# A nanobody interface on a Chlorella-clade dynein light chain

Target, a dynein light chain from the Chlorella clade: MAKYPLVAASDCSVDVKQDVVDVCVTACERHGADVEKCTQTIKEALDKRWGGPWHVVVGRAFAFEITHECKHFLHIFVGGTTGVLVWKL

Starting nanobody, numbered sequentially rather than by an antibody scheme: QVQLVESGGRLVQTGGSLRLSCAASGDTSRTEFYGWFRQAPGKEREFVAAISRSGGSTYYADSVAGRFTISRDNAKNTVALQMNSLKPEDTAIYYCAAIVKIREYLHRLYWGQGTQVTVSS

Predicted starting complex, target first:
Amino acid sequence: MAKYPLVAASDCSVDVKQDVVDVCVTACERHGADVEKCTQTIKEALDKRWGGPWHVVVGRAFAFEITHECKHFLHIFVGGTTGVLVWKL
Amino acid sequence: QVQLVESGGRLVQTGGSLRLSCAASGDTSRTEFYGWFRQAPGKEREFVAAISRSGGSTYYADSVAGRFTISRDNAKNTVALQMNSLKPEDTAIYYCAAIVKIREYLHRLYWGQGTQVTVSS
Repeated sequence: MAKYPLVAASDCSVDVKQDVVDVCVTACERHGADVEKCTQTIKEALDKRWGGPWHVVVGRAFAFEITHECKHFLHIFVGGTTGVLVWKL
Repeated sequence: QVQLVESGGRLVQTGGSLRLSCAASGDTSRTEFYGWFRQAPGKEREFVAAISRSGGSTYYADSVAGRFTISRDNAKNTVALQMNSLKPEDTAIYYCAAIVKIREYLHRLYWGQGTQVTVSS
């Protein structure tokens, strides 16, 4: 049974959130354990779709404190153990 | 500032149960996420379970799904992890984490100090 991702936190509008979630899930499914390619794929897609610059972190566990453009922040868990953090600034 | 304090970690036998609690204090009004992570000796810290701000969405690592339950207690500032059917592999320091919206343009993840869980055979 496919595991549904969890958006841990976001201030994105509904349309932006849906698209960002799709981008993150698709990249993580495509690249699996290759987090470097996953990170690069997500950034390229977000910069293209929503304008840049976006910033992306992918990892199992990390702390963060980030300043971001309002309505352009999202943190999500996918694939059981993978955290993805994206923001625009 | 937000402070997170875990409690409840102890030695238990394989097959046993244990309930961890995480108390959040400080300015918690803008907390958006609570999660549990763990770190076994010599391993990277890994995700265990998460619960949304509203409590309506939960998410579990495959290794604990069906055995662990994350919940918010009746008080909004407390998160619990009910751990059943414990295995030696669950031995780790368990950390609470929270994401807080400090300002409209600033988010921060906070970590607690951890509580030790040891599962003996």

The site lay largely on the target's β-strands. The nanobody's CDR3 made backbone hydrogen bonds to target F64, I66 and H68, while CDR1 rested on A8 and A9. CDR2 and the framework covered target F77 and reached the loop residues K3, R60, A61 and G80. All structures and binding changes described here came from a computational model, and none was observed experimentally.

## The F77 patch and the CDR3 backbone pairing

In the presence of F33Y/Y59A, predicted binding appeared greatly diminished, and no reliable complex emerged. Binder F33 had lain against target A8 and F77, while Y59 had covered K3, L6, F77 and G80 and hydrogen-bonded to the G80 backbone. Losing that broad ring contact was a plausible cause, although the two substitutions were not separated.

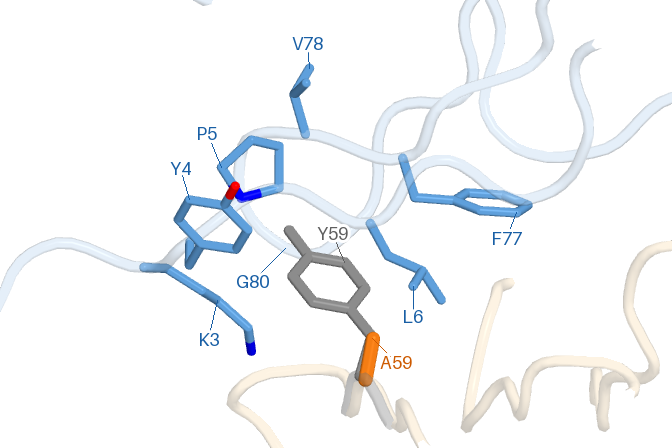
Y59A overlaid on the earlier pose near target K3, L6, F77 and G80, with the old side chain gray, the new one orange and target residues blue. Throughout, dashed lines are the polar contacts of just the one model drawn; a bond that most other predictions lack is treated as absent in the text.

The Y105N/R108K pair sharply worsened predicted binding and left the pose uncertain. In CDR3, Y105 had shared a backbone hydrogen bond with target H68, and R108 had formed a salt bridge with E65. Both interactions remained chemically possible, so the contacts offered little explanation.

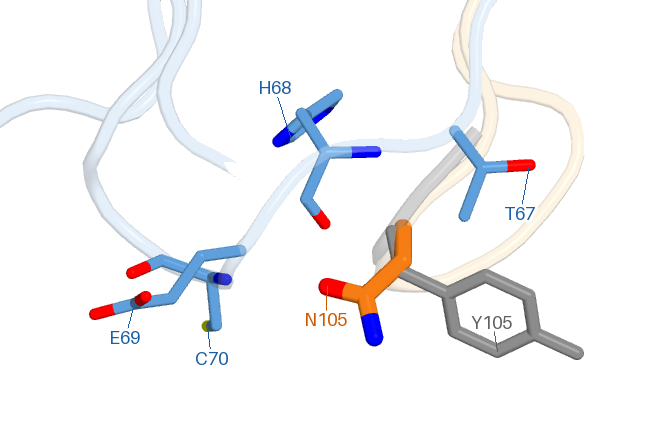
Y105N beside target T67, H68, E69 and C70.

The L109F mutant was expected to bind far less avidly than the working design, still the starting sequence. Binder L109 had met target F64 through both backbone and side chain. Phenylalanine preserved the hydrophobic character, but without a dependable pose its fit could not be judged.

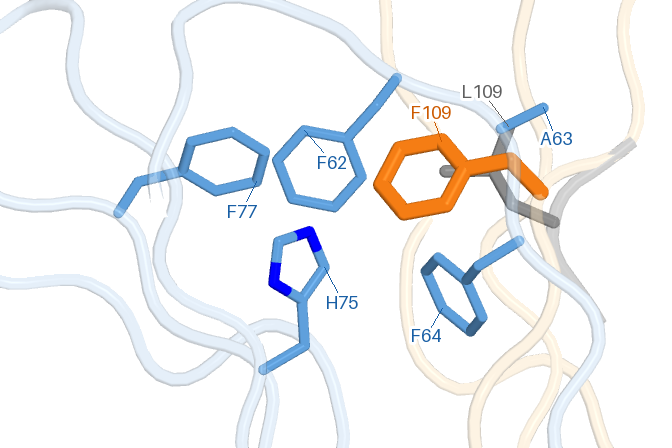
L109F overlaid on the earlier pose near target A63, F64 and H75.

Built from the same design, the R108K variant was by far the weaker predicted binder, with no settled pose. Lysine retained the charge that complemented target E65, leaving the loss unexplained. Since R108K sufficed for such a result, the earlier pair revealed little about Y105N.

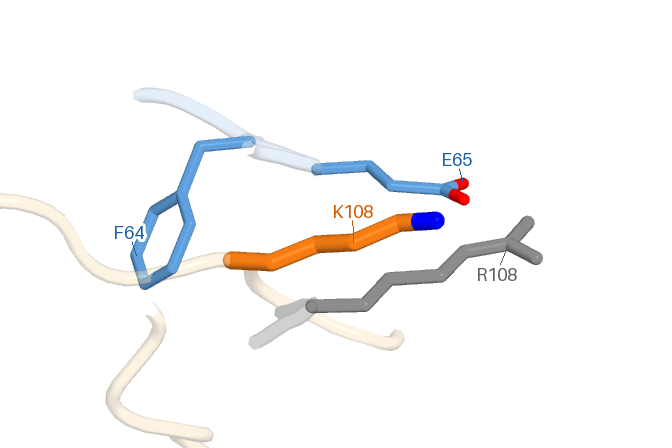
R108K overlaid on the earlier pose beside target F64 and E65.

The G55D/R108K change seemed to help predicted binding, and this variant became the working design. Binder K108 reproduced arginine's packing and salt bridge with target E65, although L106 lost its contact there. Comparison with R108K alone implicated G55D, yet neither glycine nor aspartate at this CDR2 position steadily touched the target. Any effect was presumably indirect, perhaps through loop conformation.

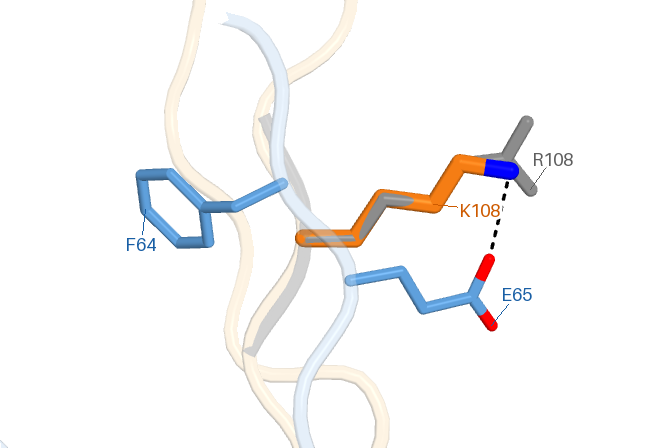
R108K beside target F64 and E65.

## Side chains facing F64 and F73

With L109R, modelled binding fell steeply and the complex could not be placed reliably. The binder's leucine had rested on target F64, and this nonpolar surface probably offered no compensation for burying a charge.

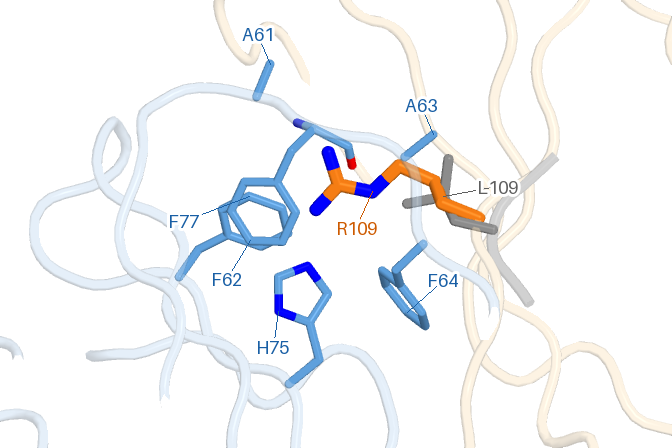
L109R overlaid on the earlier pose near target F64, H75 and F77.

Combining F33L/L109R also greatly worsened predicted binding, again without a credible pose. Leucine removed the binder ring that had touched target A8 and F77, but the arginine facing F64 could account for the result by itself.

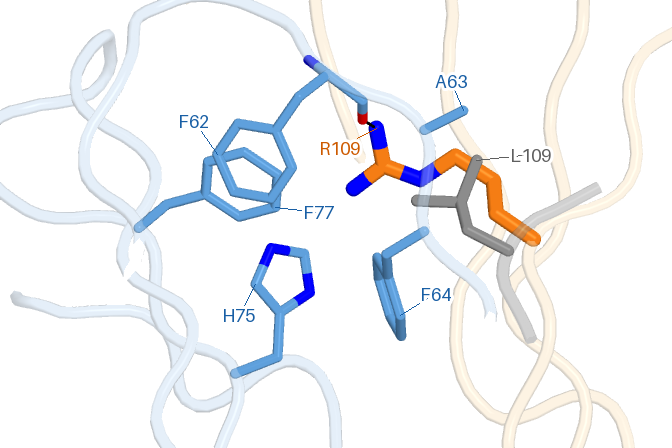
L109R near target A63, F64, H75 and F77.

The I99E mutant was predicted to bind much less avidly than the working design and yielded no trustworthy complex. I99, in CDR3, had nestled among target A9, F64 and H75. A carboxylate in this largely nonpolar recess would probably lose its hydration with little in return.

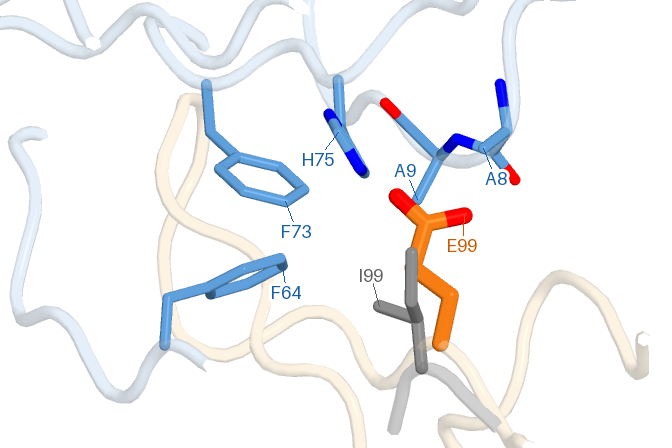
I99E overlaid on the earlier pose among target A9, F64, F73 and H75.

The H107M variant was likewise much the weaker binder in the model, its pose unresolved. Binder H107 had paired with the backbone of target I66, hydrogen-bonded to H68 and lain against H68 and F73. Methionine lacked both the flat ring and its polar nitrogens, either of which may have mattered.

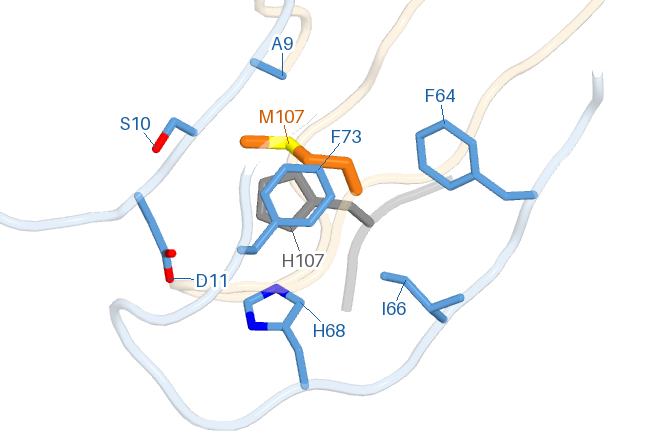
H107M overlaid on the earlier pose near target I66, H68 and F73.

## CDR3 along A63 to H68

The L106V change seemed to strengthen predicted binding and was carried forward. Binder L106 had touched target I66, whereas valine settled on T67. Binder I102 also gained contact with E65, and Y105 with H68. The preference of β-branched residues for extended backbones may have suited this strand pairing.

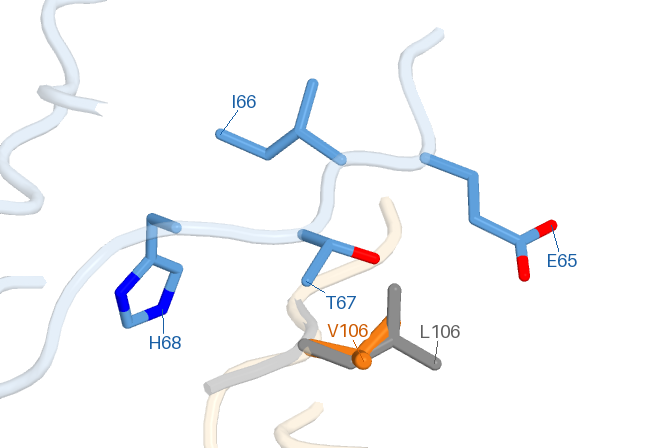
L106V alongside target E65, I66, T67 and H68.

In the presence of Y105S/L109F, computed binding appeared enhanced, and both substitutions entered the working design. Binder S105 gave up tyrosine's contact with target C70 but added a hydrogen bond to the H68 backbone. F109 kept leucine's contacts with A63 and F64 and extended to H75, although binder Y60, I102 and W111 each lost an interaction. Neither substitution could take sole credit, and the earlier result for L109F suggested that its value depended on the surrounding sequence.

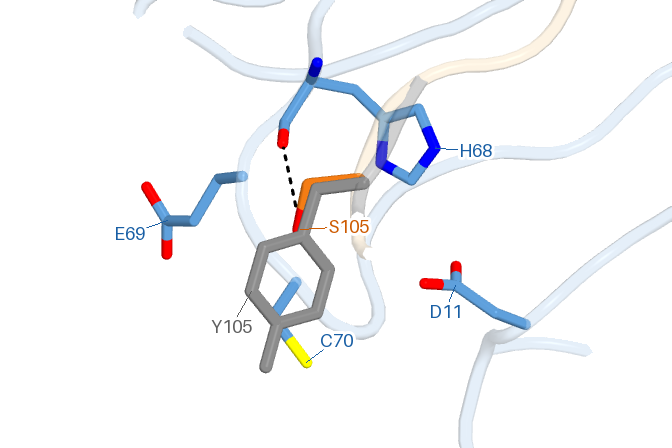
Y105S near target D11, H68, E69 and C70.

## CDR1 against L6 to S10

The F33S substitution improved predicted binding and was retained. Binder F33 had spanned target L6, A8 and F77, whereas serine touched only A8 and hydrogen-bonded to its backbone. Binder E32 gained a bond to the S10 backbone and Y59 reached P5, while S105 lost its extra bond and H107 its packing at H68. A small hydroxyl side chain may have let CDR1 engage the target's main chain more closely.

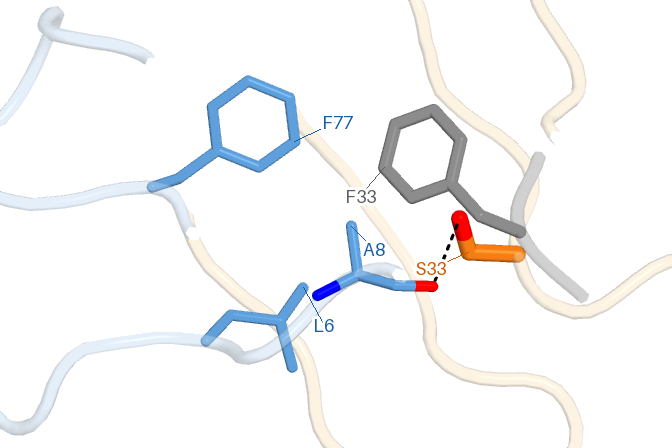
F33S beside target L6, A8 and F77.

The E32N mutant was expected to bind about as well as the working design and was not adopted. Asparagine still rested on target A9 but lost the bond to S10, while binder I102 regained contact with E65. Neither that bond nor the negative charge appeared essential.

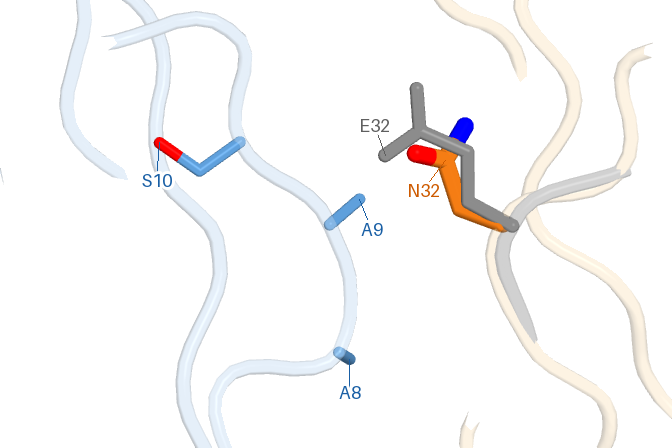
E32N beside target A8, A9 and S10.

## Side-chain size and polarity in CDR1 and CDR3

The S105Y/F109I variant was the weaker predicted binder relative to the working design. Tyrosine added contacts with target T67 and C70, isoleucine kept those with A63 and F64, and both backbone bonds persisted, but binder I99 lost contact with A9. More contacts at 105 thus did not guarantee a gain, though the substitutions could not be judged individually.

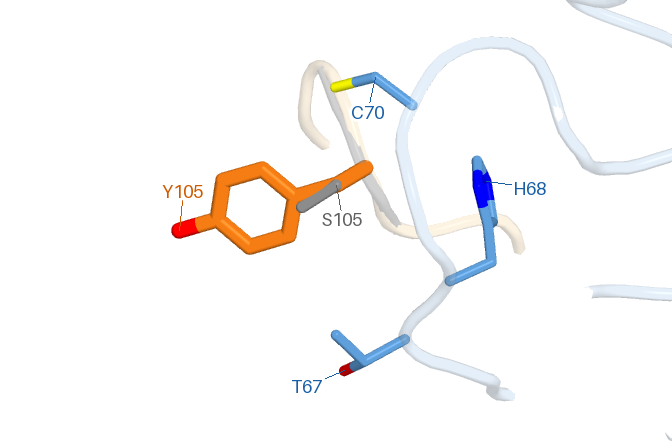
S105Y against target T67, H68 and C70.

The S33Q change seemed to hurt predicted binding severely. Glutamine lay against target L6 and abandoned serine's packing and hydrogen bond at A8. Binder E32 also lost A9 and S10, and framework F47 lost F77. Because bulky phenylalanine had been accommodated, the likely problem was a long polar side chain unable to reproduce serine's geometry.

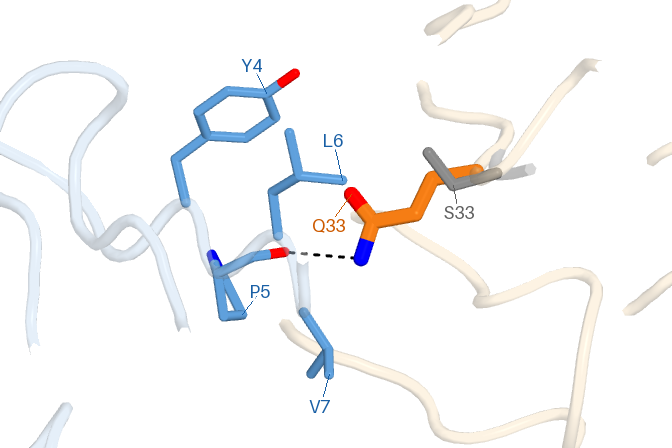
S33Q near target Y4, P5, L6 and V7, with the earlier binder overlaid on the new pose.

With V106E/K108M, modelled binding appeared drastically diminished, and no convincing pose remained. The pair replaced the binder valine on target T67 with an acid and removed the positive partner of E65. Electrostatic repulsion was a plausible, unisolated contributor.

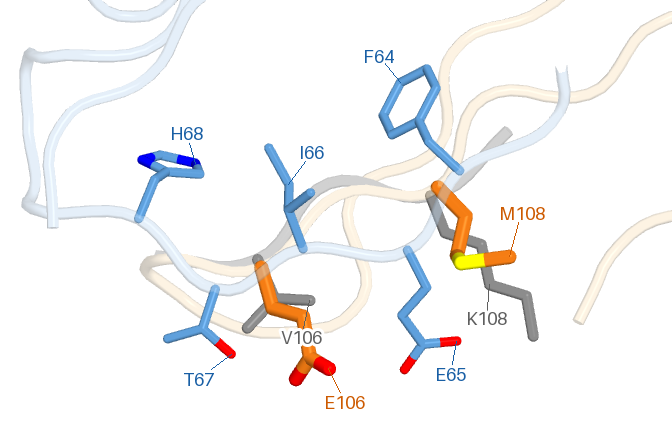
V106E/K108M alongside target E65, I66, T67 and H68.

Finally, S105T left predicted binding essentially unchanged, and serine was kept. Threonine preserved the backbone bond and packing with target H68 and added contact with C70, suggesting that either small hydroxyl residue suited the position.

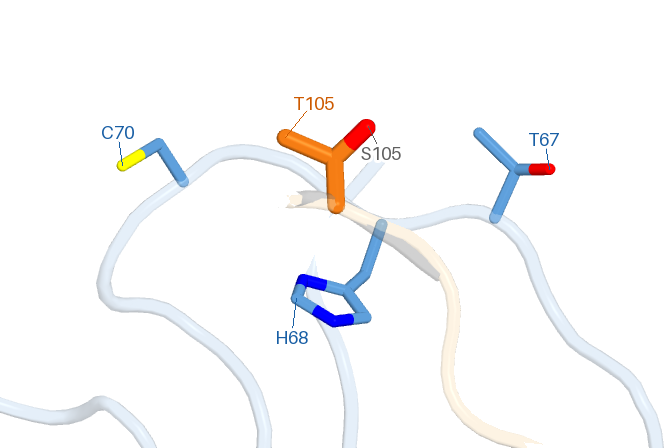
S105T beside target T67, H68 and C70.

## What the target favored

The best design carried F33S/G55D/Y105S/L106V/R108K/L109F. It was predicted to bind far better than the starting nanobody, through a confidently modelled interface.

Final sequence: QVQLVESGGRLVQTGGSLRLSCAASGDTSRTESYGWFRQAPGKEREFVAAISRSDGSTYYADSVAGRFTISRDNAKNTVALQMNSLKPEDTAIYYCAAIVKIRESVHKFYWGQGTQVTVSS

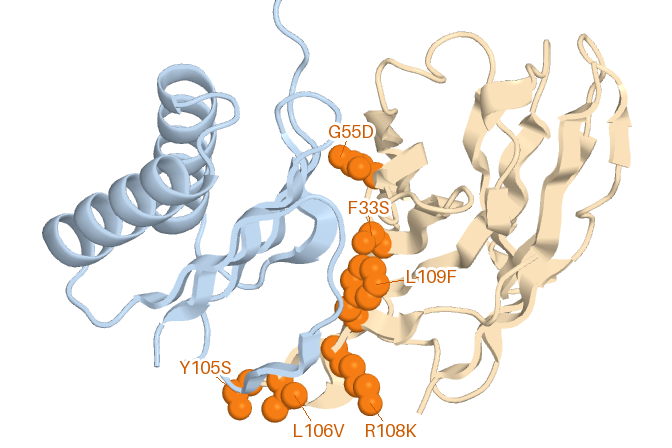
The final complex, with the target pale blue, the binder pale orange and side chains differing from the start shown as orange spheres.

The predictions favored a CDR3 paired with the backbone of target F64, I66 and H68. Its preferred side chains were serine or threonine at 105, valine at 106, histidine at 107 and a positive residue at 108 opposite E65, with hydrophobic I99 and F109 against F64. Lysine at 108 was favored only alongside D55, and phenylalanine at 109 only in a later design containing S105.

In CDR1, the model preferred serine at 33 against the target's A8 backbone and accepted glutamate or asparagine at 32. Binder F37, F47 and Y59 covered target F77, while E44 and E46 paired with R60 and D62 with K3, although none of these was tested individually. The predictions argued against charge at binder positions 99 or 109, methionine at 107, glutamine at 33, and an acid at 106 combined with a neutral residue at 108.